The target is a HEPN domain-containing protein from Streptosporangiales.

Target sequence: MALDVGRAQLRASFTIHTKAAQSMGEGPPTALLLFYGVECGLKAALLGRRSLRSTAQLPEEFRNHDLYGMAKELRLPPHICGRMQRCASHNQSGKPVEFRDLHQAWRYGHALRKEHEKQALTVLRDLLDWCRQELRA

Starting minibinder: MSKEAKEQLAKDTAELAKKIEERGEVTKEDKKAVDRLVKRMAKLFGKKAETVEAQLKDILDSPGDYSAEQYVALLEMMVAQIRLLMRQQ

The predicted pose of the binder on its target:
Amino acid sequence: MALDVGRAQLRASFTIHTKAAQSMGEGPPTALLLFYGVECGLKAALLGRRSLRSTAQLPEEFRNHDLYGMAKELRLPPHICGRMQRCASHNQSGKPVEFRDLHQAWRYGHALRKEHEKQALTVLRDLLDWCRQELRA
Amino acid sequence: MSKEAKEQLAKDTAELAKKIEERGEVTKEDKKAVDRLVKRMAKLFGKKAETVEAQLKDILDSPGDYSAEQYVALLEMMVAQIRLLMRQQ
Repeated sequence: MALDVGRAQLRASFTIHTKAAQSMGEGPPTALLLFYGVECGLKAALLGRRSLRSTAQLPEEFRNHDLYGMAKELRLPPHICGRMQRCASHNQSGKPVEFRDLHQAWRYGHALRKEHEKQALTVLRDLLDWCRQELRA
Repeated sequence: MSKEAKEQLAKDTAELAKKIEERGEVTKEDKKAVDRLVKRMAKLFGKKAETVEAQLKDILDSPGDYSAEQYVALLEMMVAQIRLLMRQQ
């Protein structure tokens, strides 16, 4: 994360992003809200478990968009972590998009294979639900 | 930075959301107004708004036609973020 952010701010931002995503329907804007919302939730959970006040105190490997790394550190169930797979590009010759880079694909309009994108969004919603329980949001 | 200017930004953002909701459509003028509101937020909050500014720009620049409902949801999210930033002082 490019900004030092406190745990309380991350918890609030998690709620704000997820509420917005719930009212928007399908599409890249909703996908971006889900991705960023989950990122806020996972980082808030990391700060809570480590009794840290801000993301500046996190190891560098958790000050990024690597949702998988954060989920593994938080010991999320293997069936959720195992579903955080790269998505194939819609164009067969295009390179796959890593889960940590999905926000880039949605931002730039990179077409993902439909089945993989649907699975990624389902995993993001499962991660959101986990965060909601962990943060009591 | 004036607390009044930050509060006015929140009010202006909420008013635009309400206008779009009542009309049921988004105009080119509305899109320009949203861009100006994001810029005002960045100016008033500086570094504290960098992450949310980048996220809003990523969402607003993503491909596809946004419905009036989607713009209302984004503007309401923006109001909530502005008020959160005001409390994080």

Every structure and binding outcome I describe was computed rather than measured.

## Step 1: K47L and D58R

The K47L and D58R variant was built from the starting design, and it was predicted to be the weaker binder. On binder helix 3, Lys47 had rested against target Leu3, while Asp58 had hydrogen-bonded to target Tyr36 and formed a salt bridge with target Arg107. The variant had no reliable bound arrangement. Putting a positive charge beside Arg107 was a plausible cause, although the two mutations were never separated.

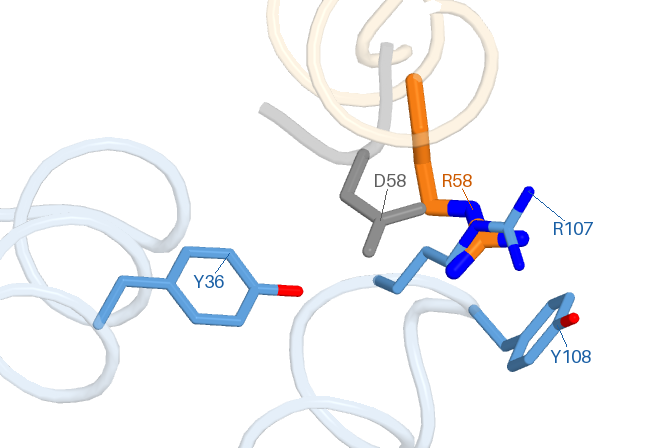
D58R laid onto the earlier design's pose, with the old side chain in gray, the new one in orange, and target Tyr36, Arg107 and Tyr108 in blue. Only one of the repeated predictions is pictured each time, with dashes for its possible hydrogen bonds; some don't hold up in repeat predictions, and the text doesn't count them.

## Step 2: Q88E

Here was the call for Q88E: predicted binding was down. Binder Gln88, in the loop at the chain's end, had leaned on target Gln9. Glutamate has nearly the same shape, yet the complex became uncertain, so I suspect the added negative charge. The starting design remained the running best.

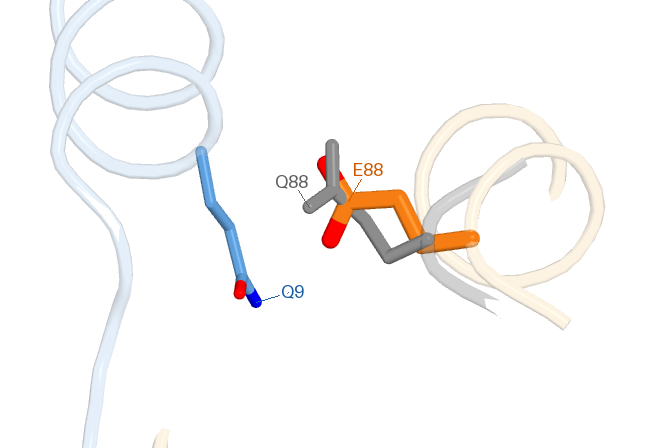
Q88E beside target Gln9.

## Step 3: I59V and L84V

In this model, I59V and L84V appeared to leave the binder far better at binding the target. On binder helix 3, Val59 kept isoleucine's contacts with target Pro29 and Leu33 but gave up Leu32. On helix 4, Val84 touched target Ala12 as leucine had. Binder Asp61 also gained a salt bridge with target Arg107. Perhaps smaller hydrophobic side chains let the helices settle more favorably, though I can't credit either alone. Both were carried forward.

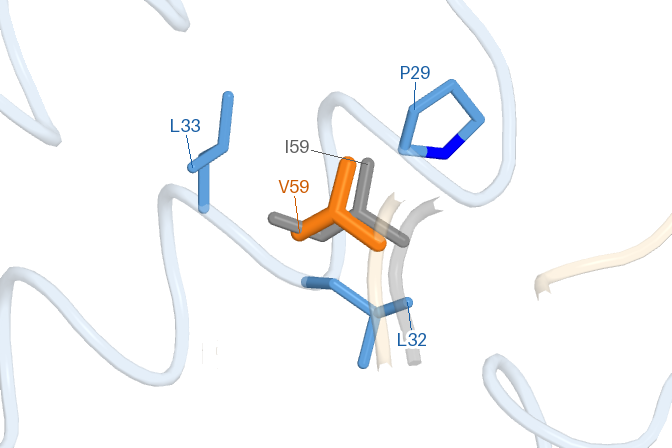
I59V with target Pro29, Leu32 and Leu33.

## Step 4: Q55I and M77L

If I had to sum up the prediction for Q55I and M77L, it'd be far worse. Gln55, on binder helix 3, had hydrogen-bonded to target His17 and lain against Tyr36. Met77, on helix 4, had nestled among target Ile16, His17, Ala20 and Leu33. The variant could not be placed with confidence. Losing the polar amide, exchanging flexible methionine for branched leucine, or both could have been responsible.

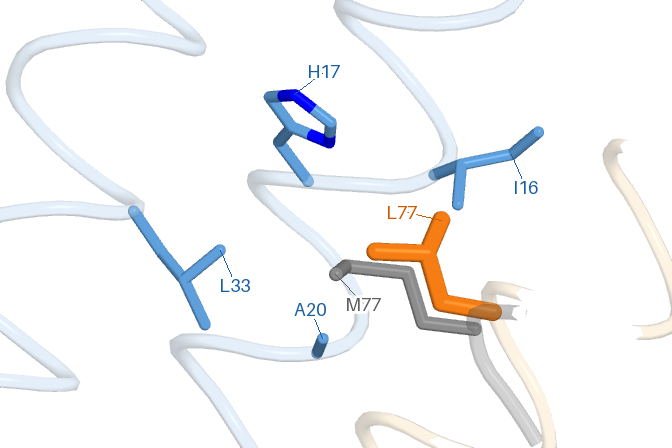
M77L laid onto the earlier design's pose, with target Ile16, His17, Ala20 and Leu33.

## Step 5: Q81I

Built from the running best, the Q81I variant was predicted to be a much weaker binder. Gln81, on binder helix 4, had hydrogen-bonded to target Ser13 and touched Ile16. With isoleucine, no convincing complex emerged. Its side chain cannot make that bond, and it branches close to the backbone, so either chemistry or shape might have mattered.

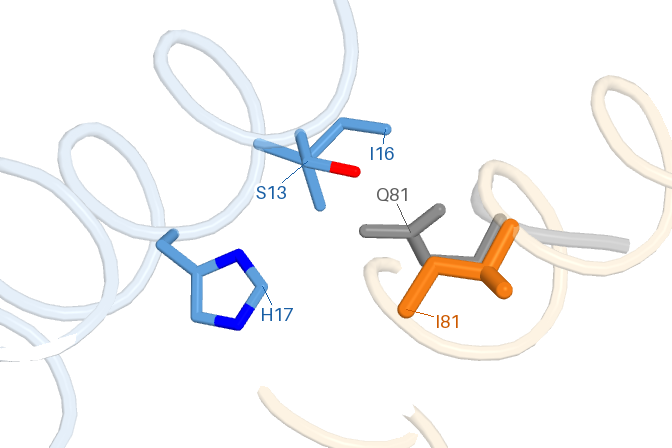
Q81I with target Ser13, Ile16 and His17.

## Step 6: L85Y

For L85Y, the call was that computed binding fell sharply. Leu85, on binder helix 4, had only grazed target Gln9, and tyrosine left the binder's placement unresolved. The larger ring may have been hard to accommodate, but so faint a contact explained little.

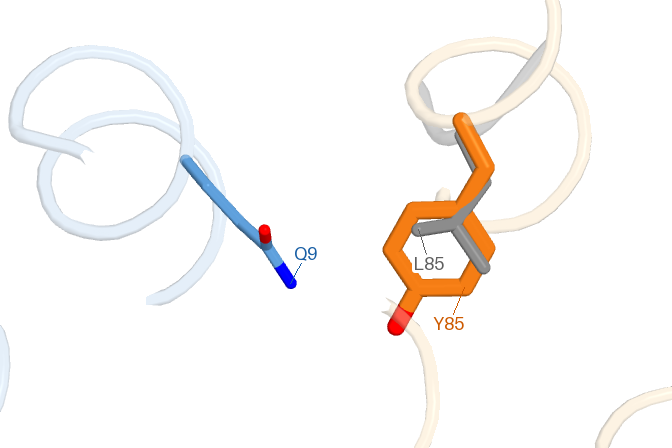
L85Y laid onto the earlier design's pose, near target Gln9.

## Step 7: Q55W and S62M

As modelled, Q55W and S62M left the binder far worse at binding, with no dependable fit to the target. Tryptophan replaced the binder glutamine that had engaged target His17 and Tyr36. Methionine replaced a small loop serine that had brushed target Pro28, Pro29, Leu32, Trp106 and Arg107. Both mutations added bulk, and either might have crowded the interface.

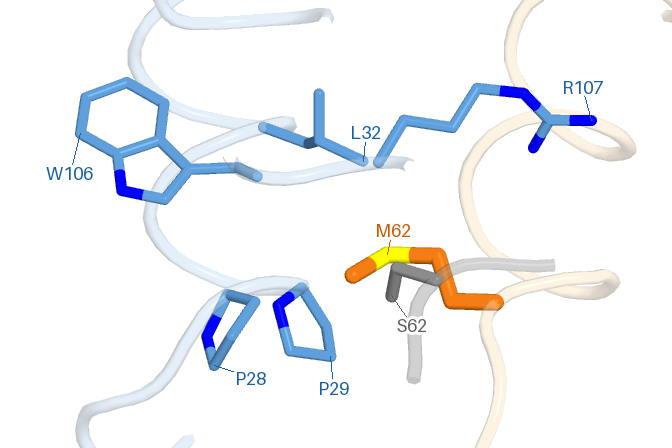
S62M with target Pro28, Pro29, Leu32, Trp106 and Arg107.

## Step 8: K57I

My summary of the prediction for K57I would be much worse. Lys57, on binder helix 3, had made only glancing contact with target Arg107, yet the variant lacked a trustworthy pose. Isoleucine removed a charge and is less suited to helices, but the contacts did not account for a loss this large.

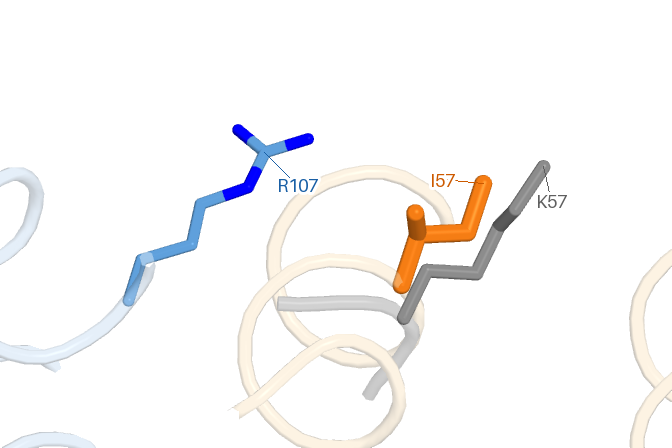
K57I near target Arg107.

## Step 9: Q55H

The Q55H variant came from the running best and was computed to be by far the weaker binder. It found no well-defined position on the target. This time binder Gln55 changed alone, which suggested that a ring, even a polar one, was a poor substitute for its flexible amide beside target His17 and Tyr36.

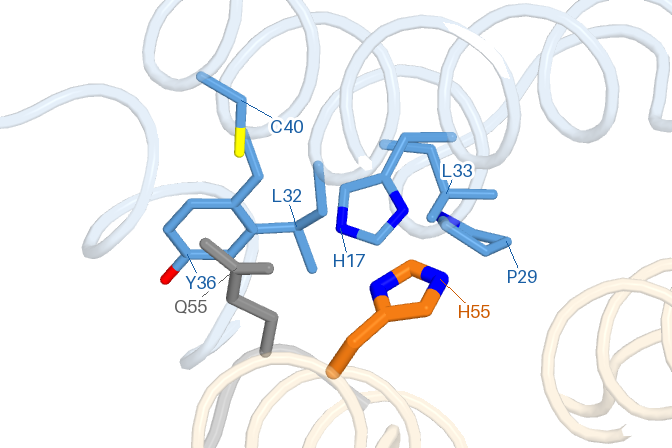
Q55H laid onto the earlier design's pose, with nearby target residues including His17, Leu33 and Tyr36.

## Step 10: E53L

The call on E53L was that predicted binding went up. Neither glutamate nor leucine at this site on binder helix 3 touched the target consistently, although binder Val84 gained a contact with target Gln9. Any benefit was probably indirect, perhaps through helix stability or the removal of a negative charge. This variant became the running best.

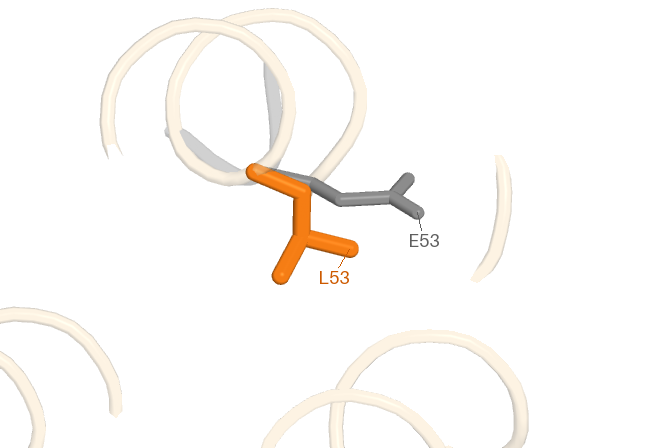
E53L, with no target residue close enough to be drawn.

## Step 11: Q81L and Q88R

In this model, Q81L and Q88R appeared to make the binder better at binding, and both were kept. Binder Leu81 stayed against target Ile16 but lost the hydrogen bond to Ser13. Binder Arg88 let go of target Gln9 and found no lasting partner, while binder Thr51 picked up target Val5.

So the Ser13 bond was dispensable, at least here. Leucine may have suited hydrophobic Ile16 in a way that the differently branched isoleucine of step 5 did not, but Q88R and the earlier E53L clouded that comparison.

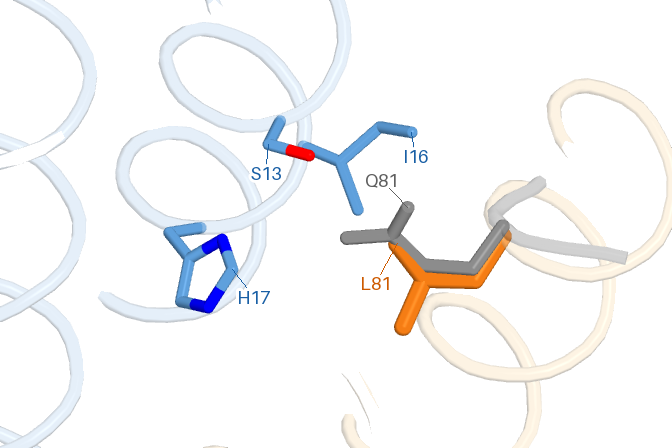
Q81L with target Ser13, Ile16 and His17.

## Step 12: M77R

If I had to sum up M77R, the prediction would be far worse. Binder Met77 had occupied the largely nonpolar patch of target Ile16, His17, Ala20 and Leu33, and arginine yielded no credible complex. Burying a charge there would probably have cost favorable interactions with water for little return.

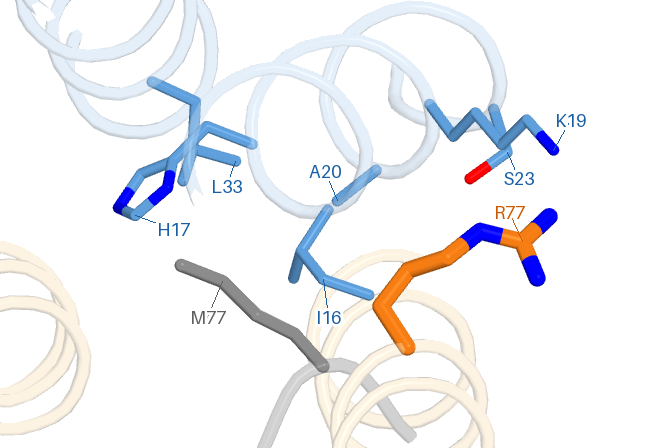
M77R with target Ile16, His17, Lys19, Ala20, Ser23 and Leu33.

## Step 13: Q55H

The Q55H variant was rebuilt from the current running best, and it was predicted to be a far weaker binder. Binder His55 did hydrogen-bond to target His17 and touch Tyr36, as glutamine had, but the binder sat in a different pose. Keeping the same partners evidently did not preserve the overall fit.

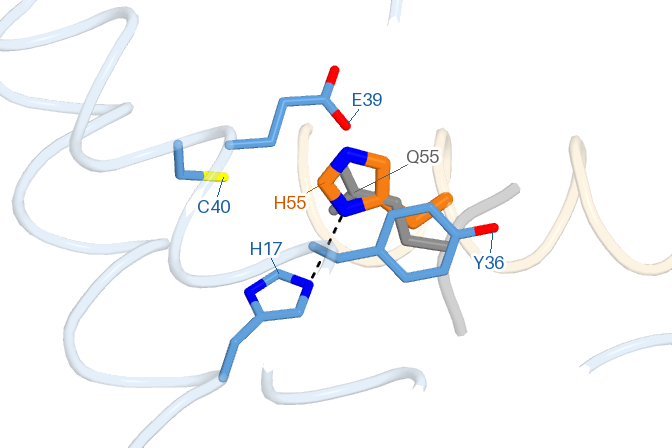
Q55H with target His17, Tyr36, Glu39 and Cys40.

## Step 14: K57W

Here was the call for K57W: modelled binding dropped steeply. Binder Lys57 had merely skimmed target Arg107, but tryptophan left the bound arrangement in doubt. Both hydrophobic replacements had now fared badly, hinting that lysine's charge or polarity mattered in a way the contacts did not show.

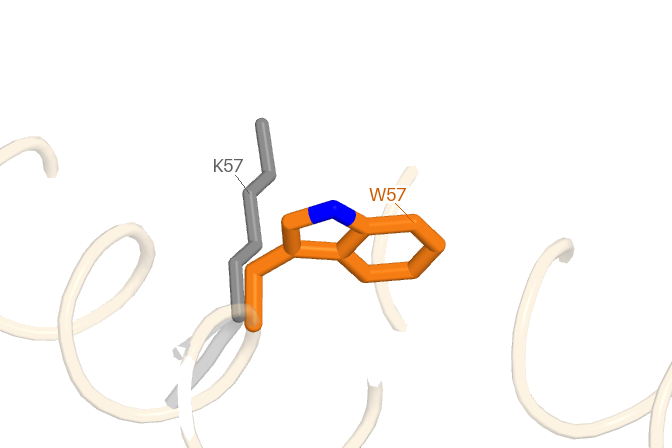
K57W, with no target residue near enough to appear.

## Step 15: Y66L

In the model, Y66L seemed to leave the binder better at binding the target. In the binder loop between helices 3 and 4, leucine kept tyrosine's contact with target Pro29. Binder Pro63 gained target Arg107, and binder Thr51 traded its contact with target Val5 for a hydrogen bond to the backbone of target Ala2. A smaller nonpolar side chain may have let the loop settle more comfortably. The mutation joined the running best.

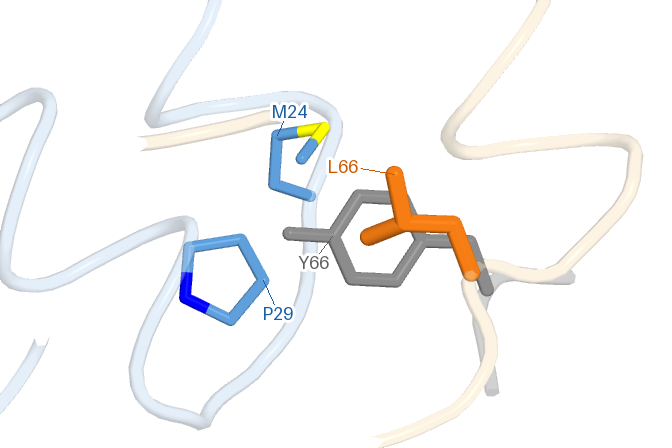
Y66L with target Met24 and Pro29.

## Step 16: V59R and A73V

Put briefly, the prediction for V59R and A73V was much worse. The binder adopted a different pose. Its Val59 had lain against target Pro29 and Leu33, whereas Arg59 touched target Tyr36 and hydrogen-bonded to His17, with a backbone hydrogen bond to target Arg107. On binder helix 4, position 73 moved from target Met24 to Pro28 and Pro29. A charge may have been unwelcome at the original hydrophobic site, though the bulkier Val73 could also have contributed.

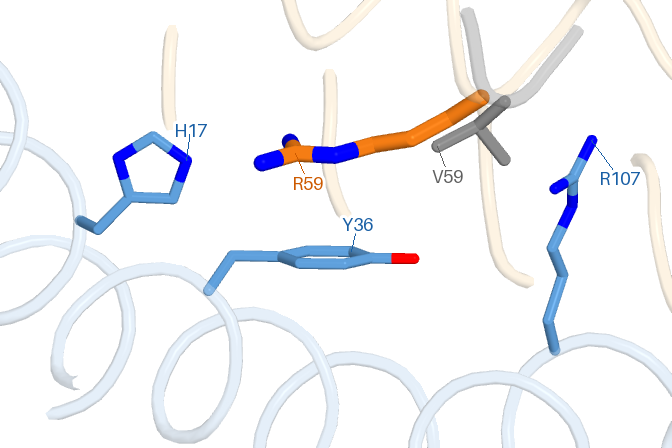
V59R, with the old binder laid onto the new pose, beside target His17, Tyr36 and Arg107.

## Step 17: V52Y and M77A

Made from the running best, the V52Y and M77A variant was expected to bind far more weakly, and its position on the target was uncertain. Val52, on binder helix 3, had lightly touched target Gln9 and Ser13, where tyrosine might have been too large. Alanine at binder position 77 probably left a gap over target Ile16, His17, Ala20 and Leu33. I can't separate those effects.

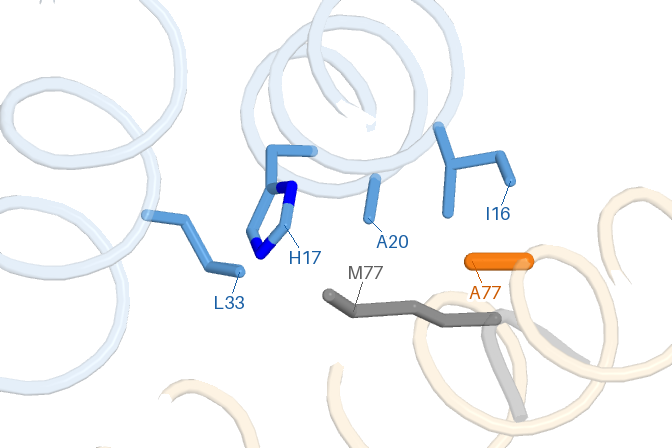
M77A with target Ile16, His17, Ala20 and Leu33.

## Step 18: P63A

If I had to give the prediction for P63A one word, it'd be worse. Pro63, in the binder loop, had sat against target Arg107 and Gly109, whereas alanine scarcely reached those residues or Trp106. Proline's ring likely supplied both contact surface and loop rigidity, and it was retained.

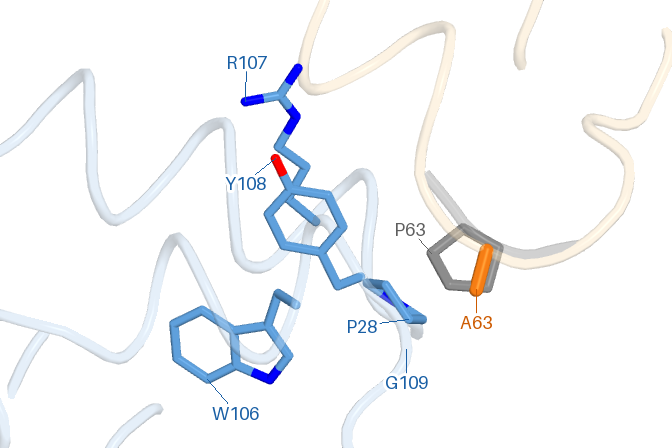
P63A with target Pro28, Trp106, Arg107, Tyr108 and Gly109.

## The design and its interface

The best design overall came from step 15 and carried E53L, I59V, Y66L, Q81L, L84V and Q88R. It was predicted to bind far better than the start, with a confidently modelled interface.

Final sequence: MSKEAKEQLAKDTAELAKKIEERGEVTKEDKKAVDRLVKRMAKLFGKKAETVLAQLKDVLDSPGDLSAEQYVALLEMMVALIRVLMRRQ

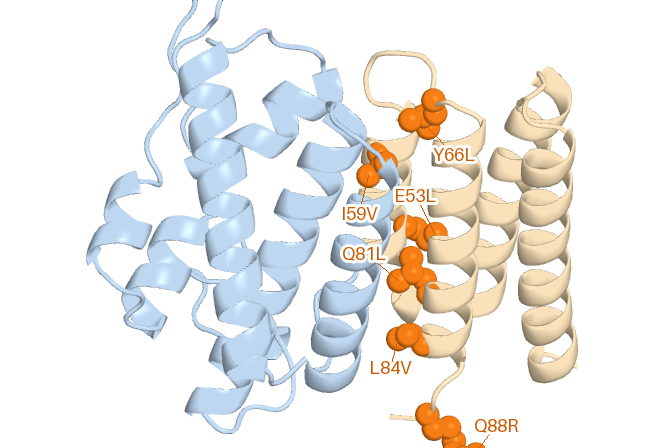
The whole final complex, with the target in pale blue, the binder in pale orange, and side chains that differ from the start as orange spheres.

So what did this target want? The predictions favored a hydrophobic face on binder helix 4, centered on flexible Met77 against target Ile16, His17, Ala20 and Leu33. Around it, binder Ala80 and Leu81 covered target Ile16, binder Val84 met target Gln9 and Ala12, and binder Gln70, Ala73 and Leu74 gathered around target Met24. Nearby, they favored modest nonpolar side chains, binder Val59 and Leu66, against target Pro29, and a rigid binder Pro63 beside target Arg107 and Gly109.

On helix 3, the favored designs kept specific polar partners: binder Gln55 for target His17, binder Asp58 for target Tyr36, and the acidic binder pair Asp58 and Asp61 for target Arg107. Away from the main contacts, they preferred leucine at binder position 53 and lysine at 57.

In the binder, the predictions argued against replacing Gln55, Met77 or Pro63, and against hydrophobic residues at 57, isoleucine at 81, tyrosine at 85 and glutamate at 88. Arginine at 58 or 59 also looked worth avoiding, though that evidence came only from paired mutations.